Researcher: The target is an archaeal KaiA binding protein. Its site is mostly helical, with adjoining loops, and the binder is a 63-residue minibinder.

Target: MPISRIPSGIKGLDSLVEGGFPAPSVILISGTAGSGKTTFAFQFLMEGAKKGEKGLYISTLSERTEWMLRFMSNYEFFDPKYLEDGTIIYEDIGKDLGTLDNMKLIIRINEILAEHVPQRIVIDPINVVNNFVDNYRQFLFELVTLLKNWSAVSILTGEIKEGEKYPEDVGYTADGIISLLMKTEDNVIKRYIQILKMRGTAHSMALHPLDITSNGIEVLKARF

Starting binder: HERERERERERERERAREIYMELTPIAGKILQYLRENGLINDEVREALREAWRLIVEFARRAQ

Predicted structure:
Amino acid sequence: MPISRIPSGIKGLDSLVEGGFPAPSVILISGTAGSGKTTFAFQFLMEGAKKGEKGLYISTLSERTEWMLRFMSNYEFFDPKYLEDGTIIYEDIGKDLGTLDNMKLIIRINEILAEHVPQRIVIDPINVVNNFVDNYRQFLFELVTLLKNWSAVSILTGEIKEGEKYPEDVGYTADGIISLLMKTEDNVIKRYIQILKMRGTAHSMALHPLDITSNGIEVLKARF
Amino acid sequence: HERERERERERERERAREIYMELTPIAGKILQYLRENGLINDEVREALREAWRLIVEFARRAQ
Repeated sequence: MPISRIPSGIKGLDSLVEGGFPAPSVILISGTAGSGKTTFAFQFLMEGAKKGEKGLYISTLSERTEWMLRFMSNYEFFDPKYLEDGTIIYEDIGKDLGTLDNMKLIIRINEILAEHVPQRIVIDPINVVNNFVDNYRQFLFELVTLLKNWSAVSILTGEIKEGEKYPEDVGYTADGIISLLMKTEDNVIKRYIQILKMRGTAHSMALHPLDITSNGIEVLKARF
Repeated sequence: HERERERERERERERAREIYMELTPIAGKILQYLRENGLINDEVREALREAWRLIVEFARRAQ
């Protein structure tokens, strides 16, 4: 069977991955703080919402929901009506991380999925979960398996420290890895995107300039 | 007495786990077919929600 693909919602990205993200799949978006991981994730969900697809955003951090959504609402791509009418669902599991073991956490996530039956899923950020579970690679394998049983394309965001490429354990289990990179050059922050892995896909191997404007993230053509 | 009740509870958890493991991939294939063919509407989504709630309940019983 040919691989089904869905549009990413990121201008300039789909042509770099043979027309879109493979479905089902779990894709790691890696980057430092401020690199655009959450913006990427909401553009992805908004693309689905425009097509009538149910989206689910799962926060692993409890503290910033209202502020994060207000920051996102400044972007022209962000339409709050989809959150208001339930096309995109916002769930917070930050409190659950301190009280649930691996299996109970998987069941909790599956309960959220069952309530909404989403086609696009975001867990932002994933790497904090490592502080609360035993055998993190096994947990991630179980989570990836769960997400793919929902026939969905899922994004996991992973924060890294400067100098790191991506969170290794998450990258090992993910079907795709996309890195959002920032560099200071001549007193200006310049942004780049690179696709490191995308199973079943002949993807671009190049480092591409990335722009973030009021319209969100756009991937620019790489210069030779 | 208490040991027999404990063994019965364990057998119930094992049965629930088996049901969950058998139904999950079947439900996943059905969902994939419906999504690929554009057959998801509000009525189908509600039916899927109810079906998955039942499947997840077996995972809860397996604990």

How do they meet?

Modeller: Binder helix 1 reaches target Asn110, Asn149 to Ser151, and the loop from Val117 to Gln119. Helix 2 runs along the target helix bearing Ile107, Glu111, Ala114 and Glu115. All structures and effects on binding here are computed predictions, not measurements. Each design is compared with the baseline, the best so far, and only changes that beat it carry forward.

Researcher: What happens with binder Arg35 to Tyr and Arg45 to Tyr?

Modeller: Arg35 hydrogen-bonds to target Gln119 and the backbone of Pro118, Trp150 and Ser151. Arg45 touches target Lys54 and bonds to the Val117 backbone. The design scores below the baseline, with no reliable placement. Tyrosines probably cannot reproduce those bonds, though neither change is isolated.

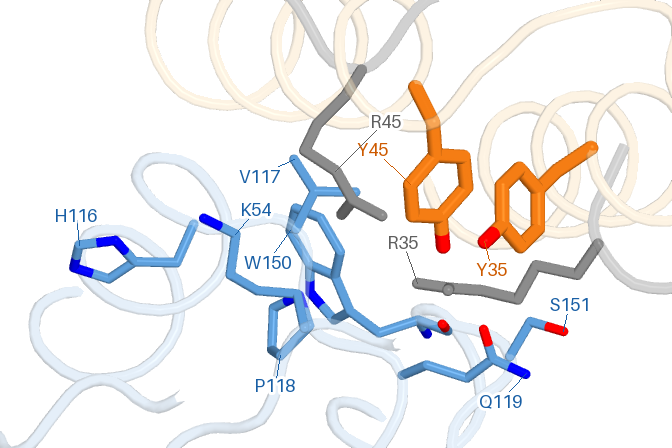
Arg35 to Tyr and Arg45 to Tyr on the earlier pose near target Val117 and Gln119, with old side chains gray, new ones orange and target residues blue. In every panel, a dashed line is a polar contact in that particular model; only those that persist from model to model count as bonds in the text.

Researcher: And Leu31 to Arg?

Modeller: Leu31 rests against target Val117, Trp150 and Ser151. This comes out behind in the prediction, and its pose is uncertain. A charge likely suits that largely nonpolar patch poorly.

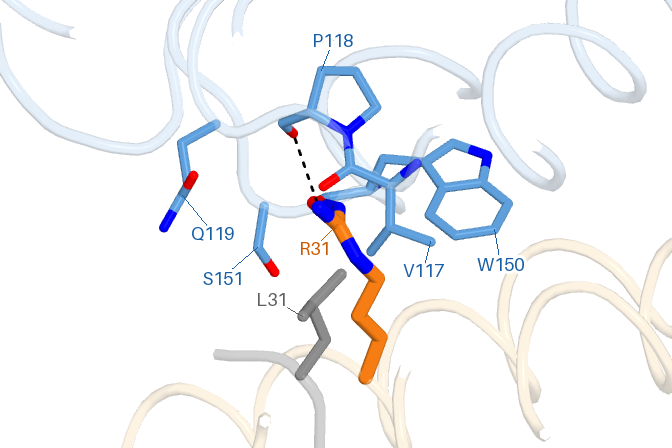
Leu31 to Arg, near target Val117, Trp150 and Ser151.

Researcher: What about Arg60 to Ser?

Modeller: Arg60 forms a salt bridge with target Glu111. The change is predicted to destabilize the complex. No dependable pose emerges, but serine may be too short to reach the glutamate.

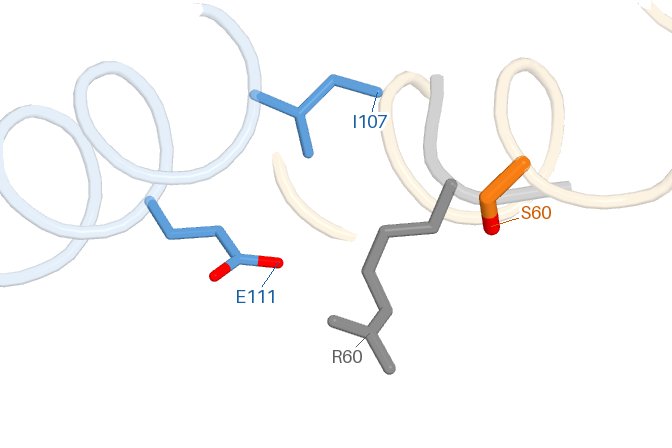
Arg60 to Ser, beside target Ile107 and Glu111.

Researcher: Leu48 to Tyr with Ala59 to Leu?

Modeller: Leu48 contacts target Val117, and Ala59 contacts target Ile107. The pair scores below the baseline, without a clear pose. Either larger side chain could crowd the interface.

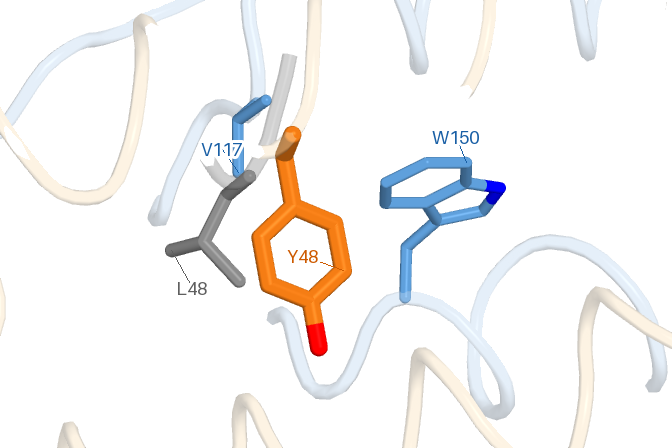
Leu48 to Tyr, near target Val117 and Trp150.

Researcher: How do Arg35 to Lys and Arg60 to Gln fare?

Modeller: Arg35 bonds to the target backbone and Gln119, while Arg60 pairs with target Glu111. The design comes out behind, with its placement unresolved. Lost hydrogen bonds may be responsible, but the two effects cannot be separated here.

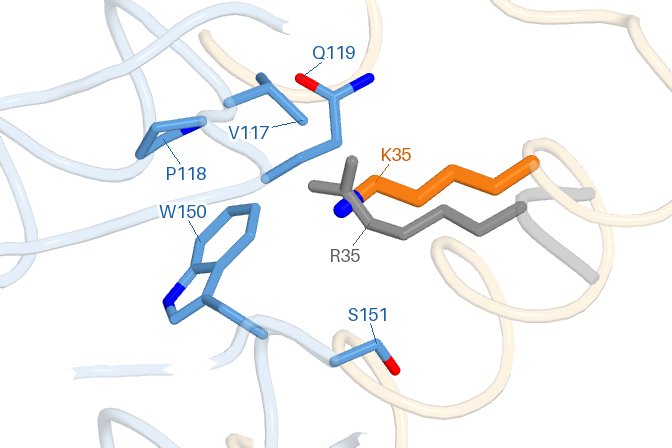
Arg35 to Lys, near target Pro118, Gln119 and Ser151.

Researcher: Gln32 to Thr plus Gln63 to Asp?

Modeller: Gln32 grazes target Ser151, and Gln63 lies against target Met103 and Ile107. This scores below the baseline. The new contacts are uncertain, though a short, charged aspartate may be a poor neighbour for those nonpolar residues.

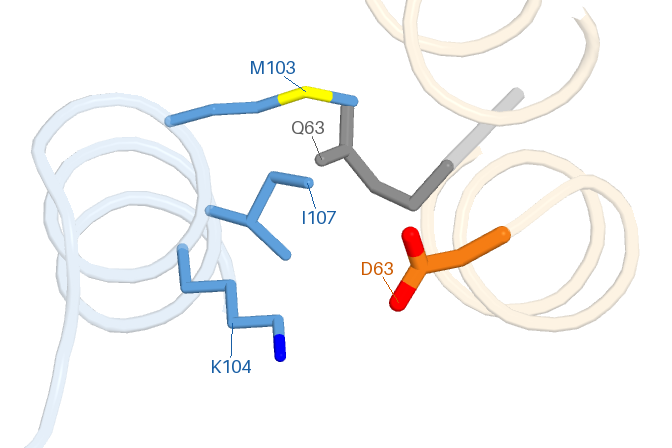
Gln63 to Asp, with target Met103, Lys104 and Ile107.

Researcher: What does Arg53 to Leu do?

Modeller: Arg53, on helix 2, makes a salt bridge with target Glu115. The design scores above the baseline and replaces it. Leu53 settles against target Ala114, while binder Arg49 loses its bond to the target Glu115 backbone. Covering a small nonpolar spot is plausibly worth more than a salt bridge that competes with water.

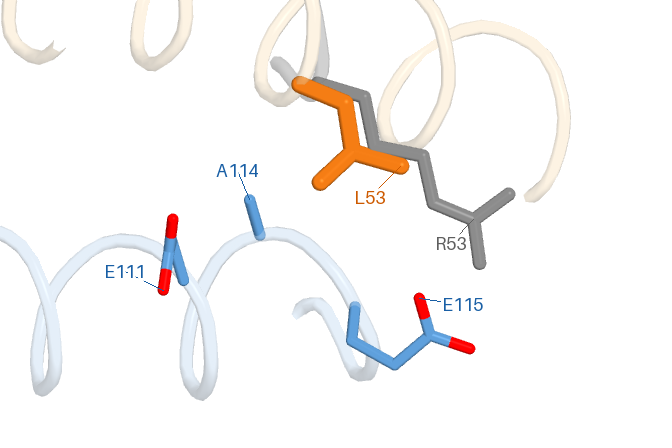
Arg53 to Leu, beside target Glu111, Ala114 and Glu115.

Researcher: With Leu53 in place, what about Arg35 to Lys alone?

Modeller: Arg35 still bonds to target Gln119 and the backbone of Pro118, Trp150 and Ser151. Lysine comes out far behind in the prediction, with no trustworthy pose. Since the charge is preserved, the position probably depends on arginine's reach and its branched tip, which donates hydrogen bonds in several directions.

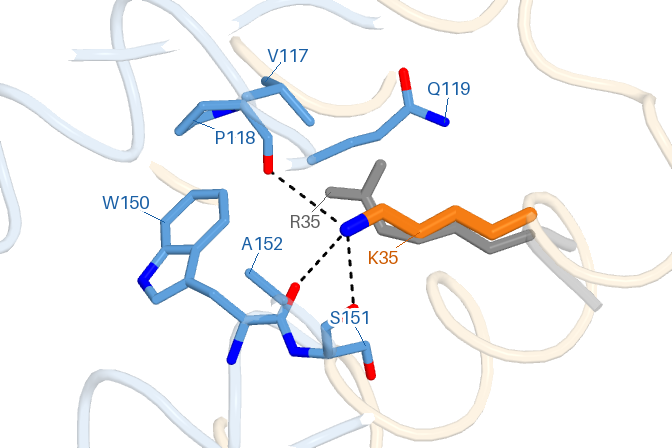
Arg35 to Lys, with target Pro118, Gln119, Trp150 and Ser151.

Researcher: Asn41 to Thr and Ala62 to Tyr?

Modeller: Neither Asn41, in the binder's loop, nor Ala62, on helix 2, touches the target consistently. The design scores far below the baseline and lacks a clear placement. The contacts do not explain this.

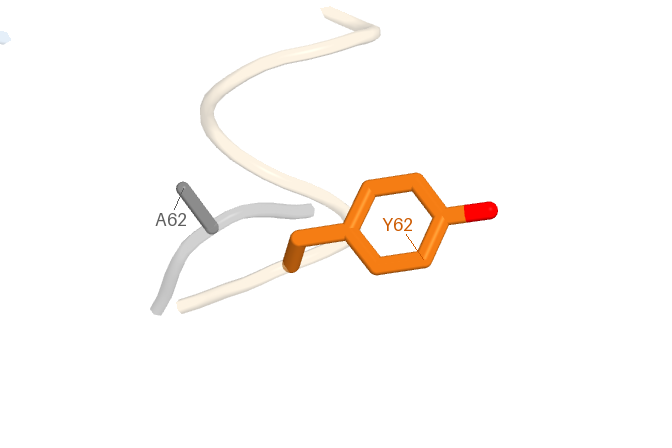
Ala62 to Tyr, with no target residue close enough to draw.

Researcher: How about Tyr20 to Gln with Arg49 to Leu?

Modeller: Tyr20 hydrogen-bonds to target Asn110, and Arg49 forms a salt bridge with target Glu115. Together the changes are predicted to destabilize the complex. The binder shifts, bringing Gln20 to target Thr145 and Leu49 to target Asn110, Glu111 and Ala114. Binder Arg45 and Leu48 lose contacts with target Val117, and Leu53 leaves target Ala114, losses that may outweigh the gains.

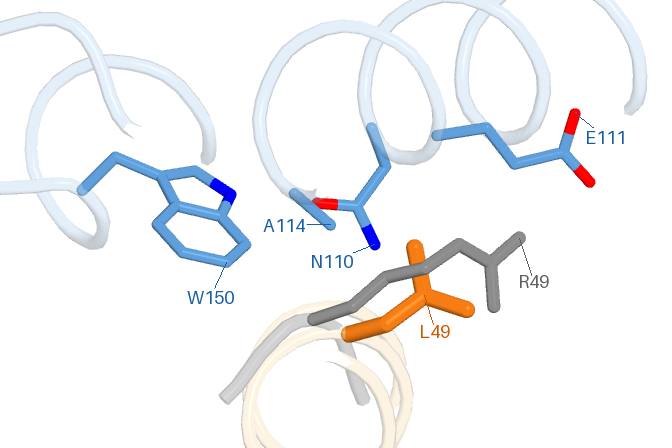
Arg49 to Leu near target Asn110, Glu111 and Ala114, with the old binder laid onto the new pose.

Researcher: Arg35 to Ala and Gln63 to Arg?

Modeller: Arg35 holds its network around target Gln119, and Gln63 touches target Met103 and Ile107. This comes out far behind, with no settled pose. Alanine's side chain cannot hydrogen-bond, which fits the lysine result, although Arg63 may contribute.

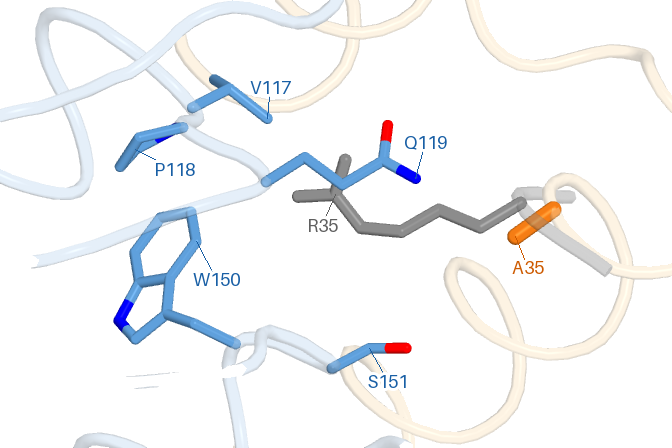
Arg35 to Ala on the earlier pose, near target Pro118, Gln119 and Trp150.

Researcher: What of Thr24 to Lys with Gly28 to Glu?

Modeller: Thr24 sits against target Asn149, while Gly28 only brushes target Asn149 and Ser151. The design scores far below the baseline. Its pose is undetermined, but this face of helix 1 may lack room for long, charged side chains.

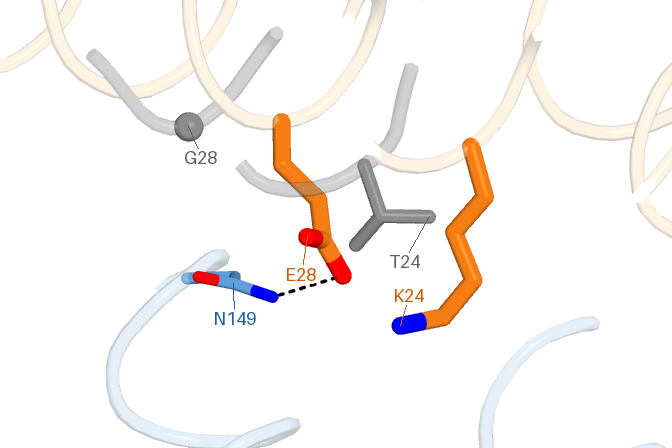
Thr24 to Lys and Gly28 to Glu, beside target Asn149.

Researcher: Pro25 to Ser and Leu53 to Phe?

Modeller: Pro25 makes faint contact with target Asn149, and Leu53 covers target Ala114. The pair is predicted to destabilize the complex greatly, leaving no reliable pose. The ring may be too bulky where leucine fits, though that change is not isolated.

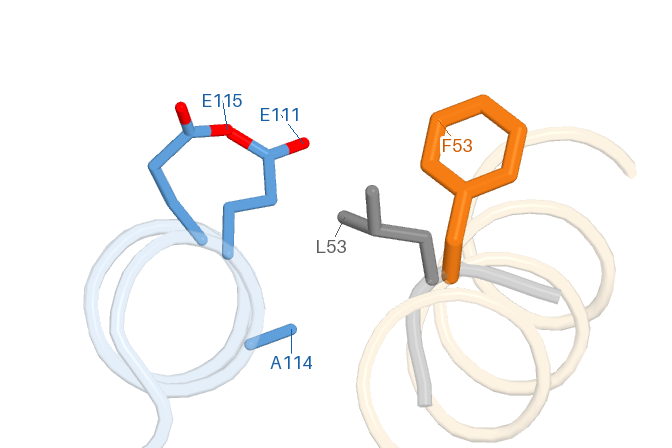
Leu53 to Phe, near target Glu111, Ala114 and Glu115.

Researcher: And Met21 to Trp with Thr24 to Val?

Modeller: On helix 1, Met21 has no lasting target contact, and Thr24 touches target Asn149. The design comes out far ahead in the prediction and becomes the baseline. Trp21 lies against target Ile106, Glu142, Thr145 and Leu146, while Val24 keeps the Asn149 contact. Binder Arg17 and Tyr20 now reach target Met103, and Arg17 forms a salt bridge with target Glu142, although some contacts with target Ser151 and Val117 disappear. The broad ring probably buries a partly nonpolar patch that methionine leaves open, but valine may share the credit.

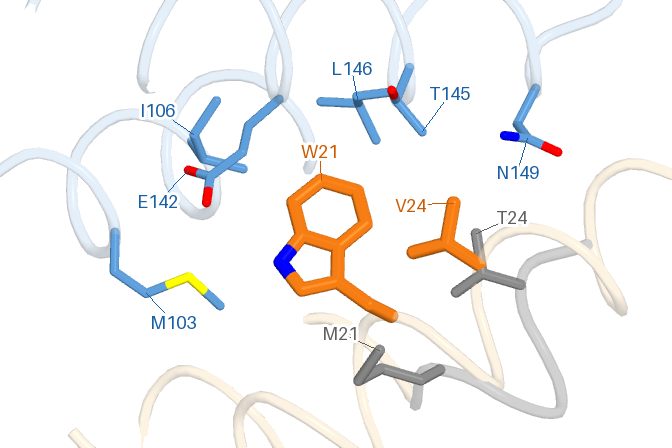
Met21 to Trp and Thr24 to Val, with target Ile106, Glu142, Thr145, Leu146 and Asn149.

Researcher: From there, what does Arg45 to Pro do?

Modeller: Arg45 bonds to the backbone of target His116 and Val117 and leans on Val117. Proline scores far below the baseline. It makes no stable target contact, and binder Arg17 loses its salt bridge, though Leu31 and Arg35 regain some contacts. Proline cannot donate arginine's hydrogen bonds and may also distort helix 2.

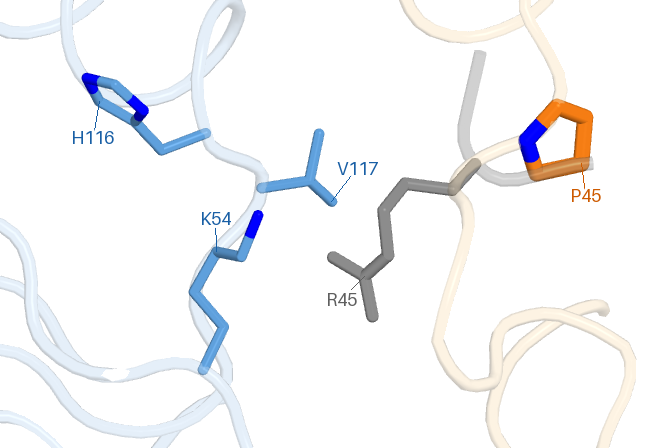
Arg45 to Pro, near target Lys54, His116 and Val117.

Researcher: Leu53 to Arg together with Ala59 to Arg?

Modeller: Leu53 touches target Ala114, and Ala59 touches target Ile107. This comes out far behind, with no convincing placement. Both changes put long, charged side chains at nonpolar contacts, so either could be responsible.

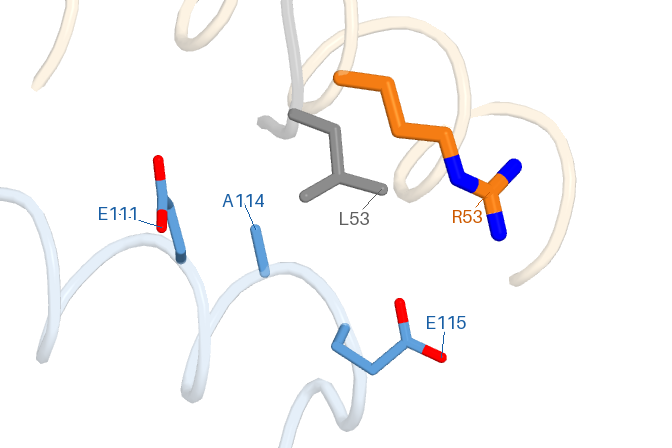
Leu53 to Arg, beside target Glu111, Ala114 and Glu115.

Researcher: What about Pro25 to Ser with Arg60 to Gln?

Modeller: Pro25 skims target Asn149, and Arg60 pairs with target Glu111. The changes are predicted to stabilize the complex, and both are kept. Ser25 still hardly meets Asn149, whereas Gln60 hydrogen-bonds to Glu111 and rests on target Ile107, as binder Gln63 now does too. Binder Arg17 loses its salt bridge, and Arg35 and Arg45 lose bonds to target Val117 and His116, respectively. Glutamine may have the reach that serine lacks at position 60, and removing proline may relax helix 1. Each change also appears in an earlier losing pair, which suggests their partners there are costly, though the baselines differ.

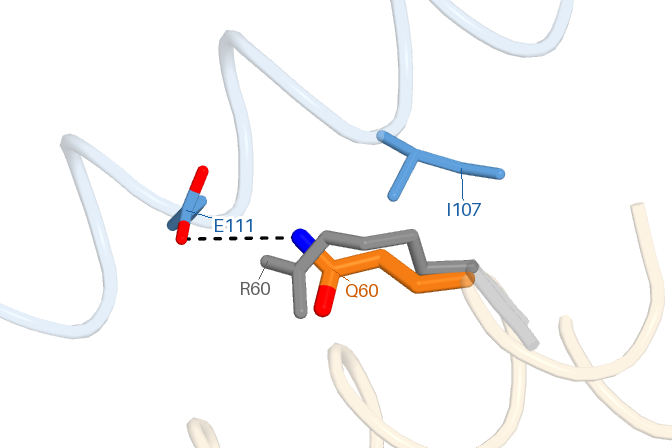
Arg60 to Gln, with target Ile107 and Glu111.

Researcher: Which design is best overall?

Modeller: That one, which scores far above the start and has a confidently predicted interface. It carries Met21 to Trp, Thr24 to Val, Pro25 to Ser, Arg53 to Leu and Arg60 to Gln.

Final binder: HERERERERERERERAREIYWELVSIAGKILQYLRENGLINDEVREALREAWLLIVEFAQRAQ

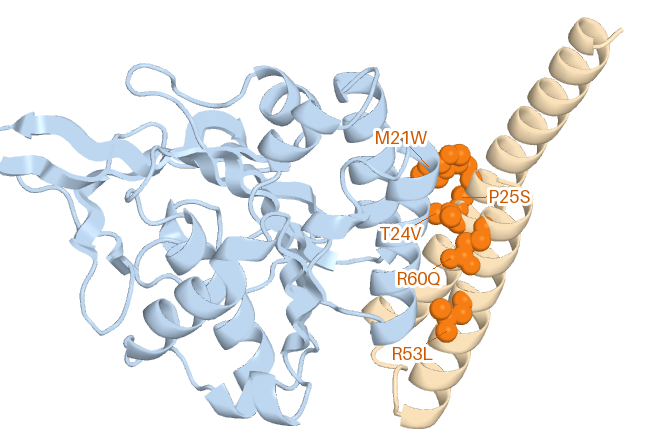
The final complex, with the target pale blue, the binder pale orange and side chains that differ from the start as orange spheres.

Researcher: So what does this target want from a binder?

Modeller: The predictions favor well-fitted nonpolar side chains along both binder helices. On helix 1, these are Trp21 against target Ile106 and Leu146, accompanied by a compact Val24 at target Asn149, and Leu31 at target Trp150. On helix 2, Leu53 covers target Ala114 and a small Ala59 meets target Ile107, with Trp52 and Val56 in contact but never varied.

They also favor arginines at binder positions 35 and 45, bonding to the target's loop backbone, and a polar side chain at 60 long enough to reach target Glu111. Binder Tyr20 and Arg49 add polar contacts to target Asn110 and Glu115.

They disfavor lysine at binder position 35, arginine at 31, proline at 45 and serine at 60. Added bulk or charge at 24, 28, 48 and 59, or phenylalanine at 53, also looks best avoided, although that evidence comes only from paired changes.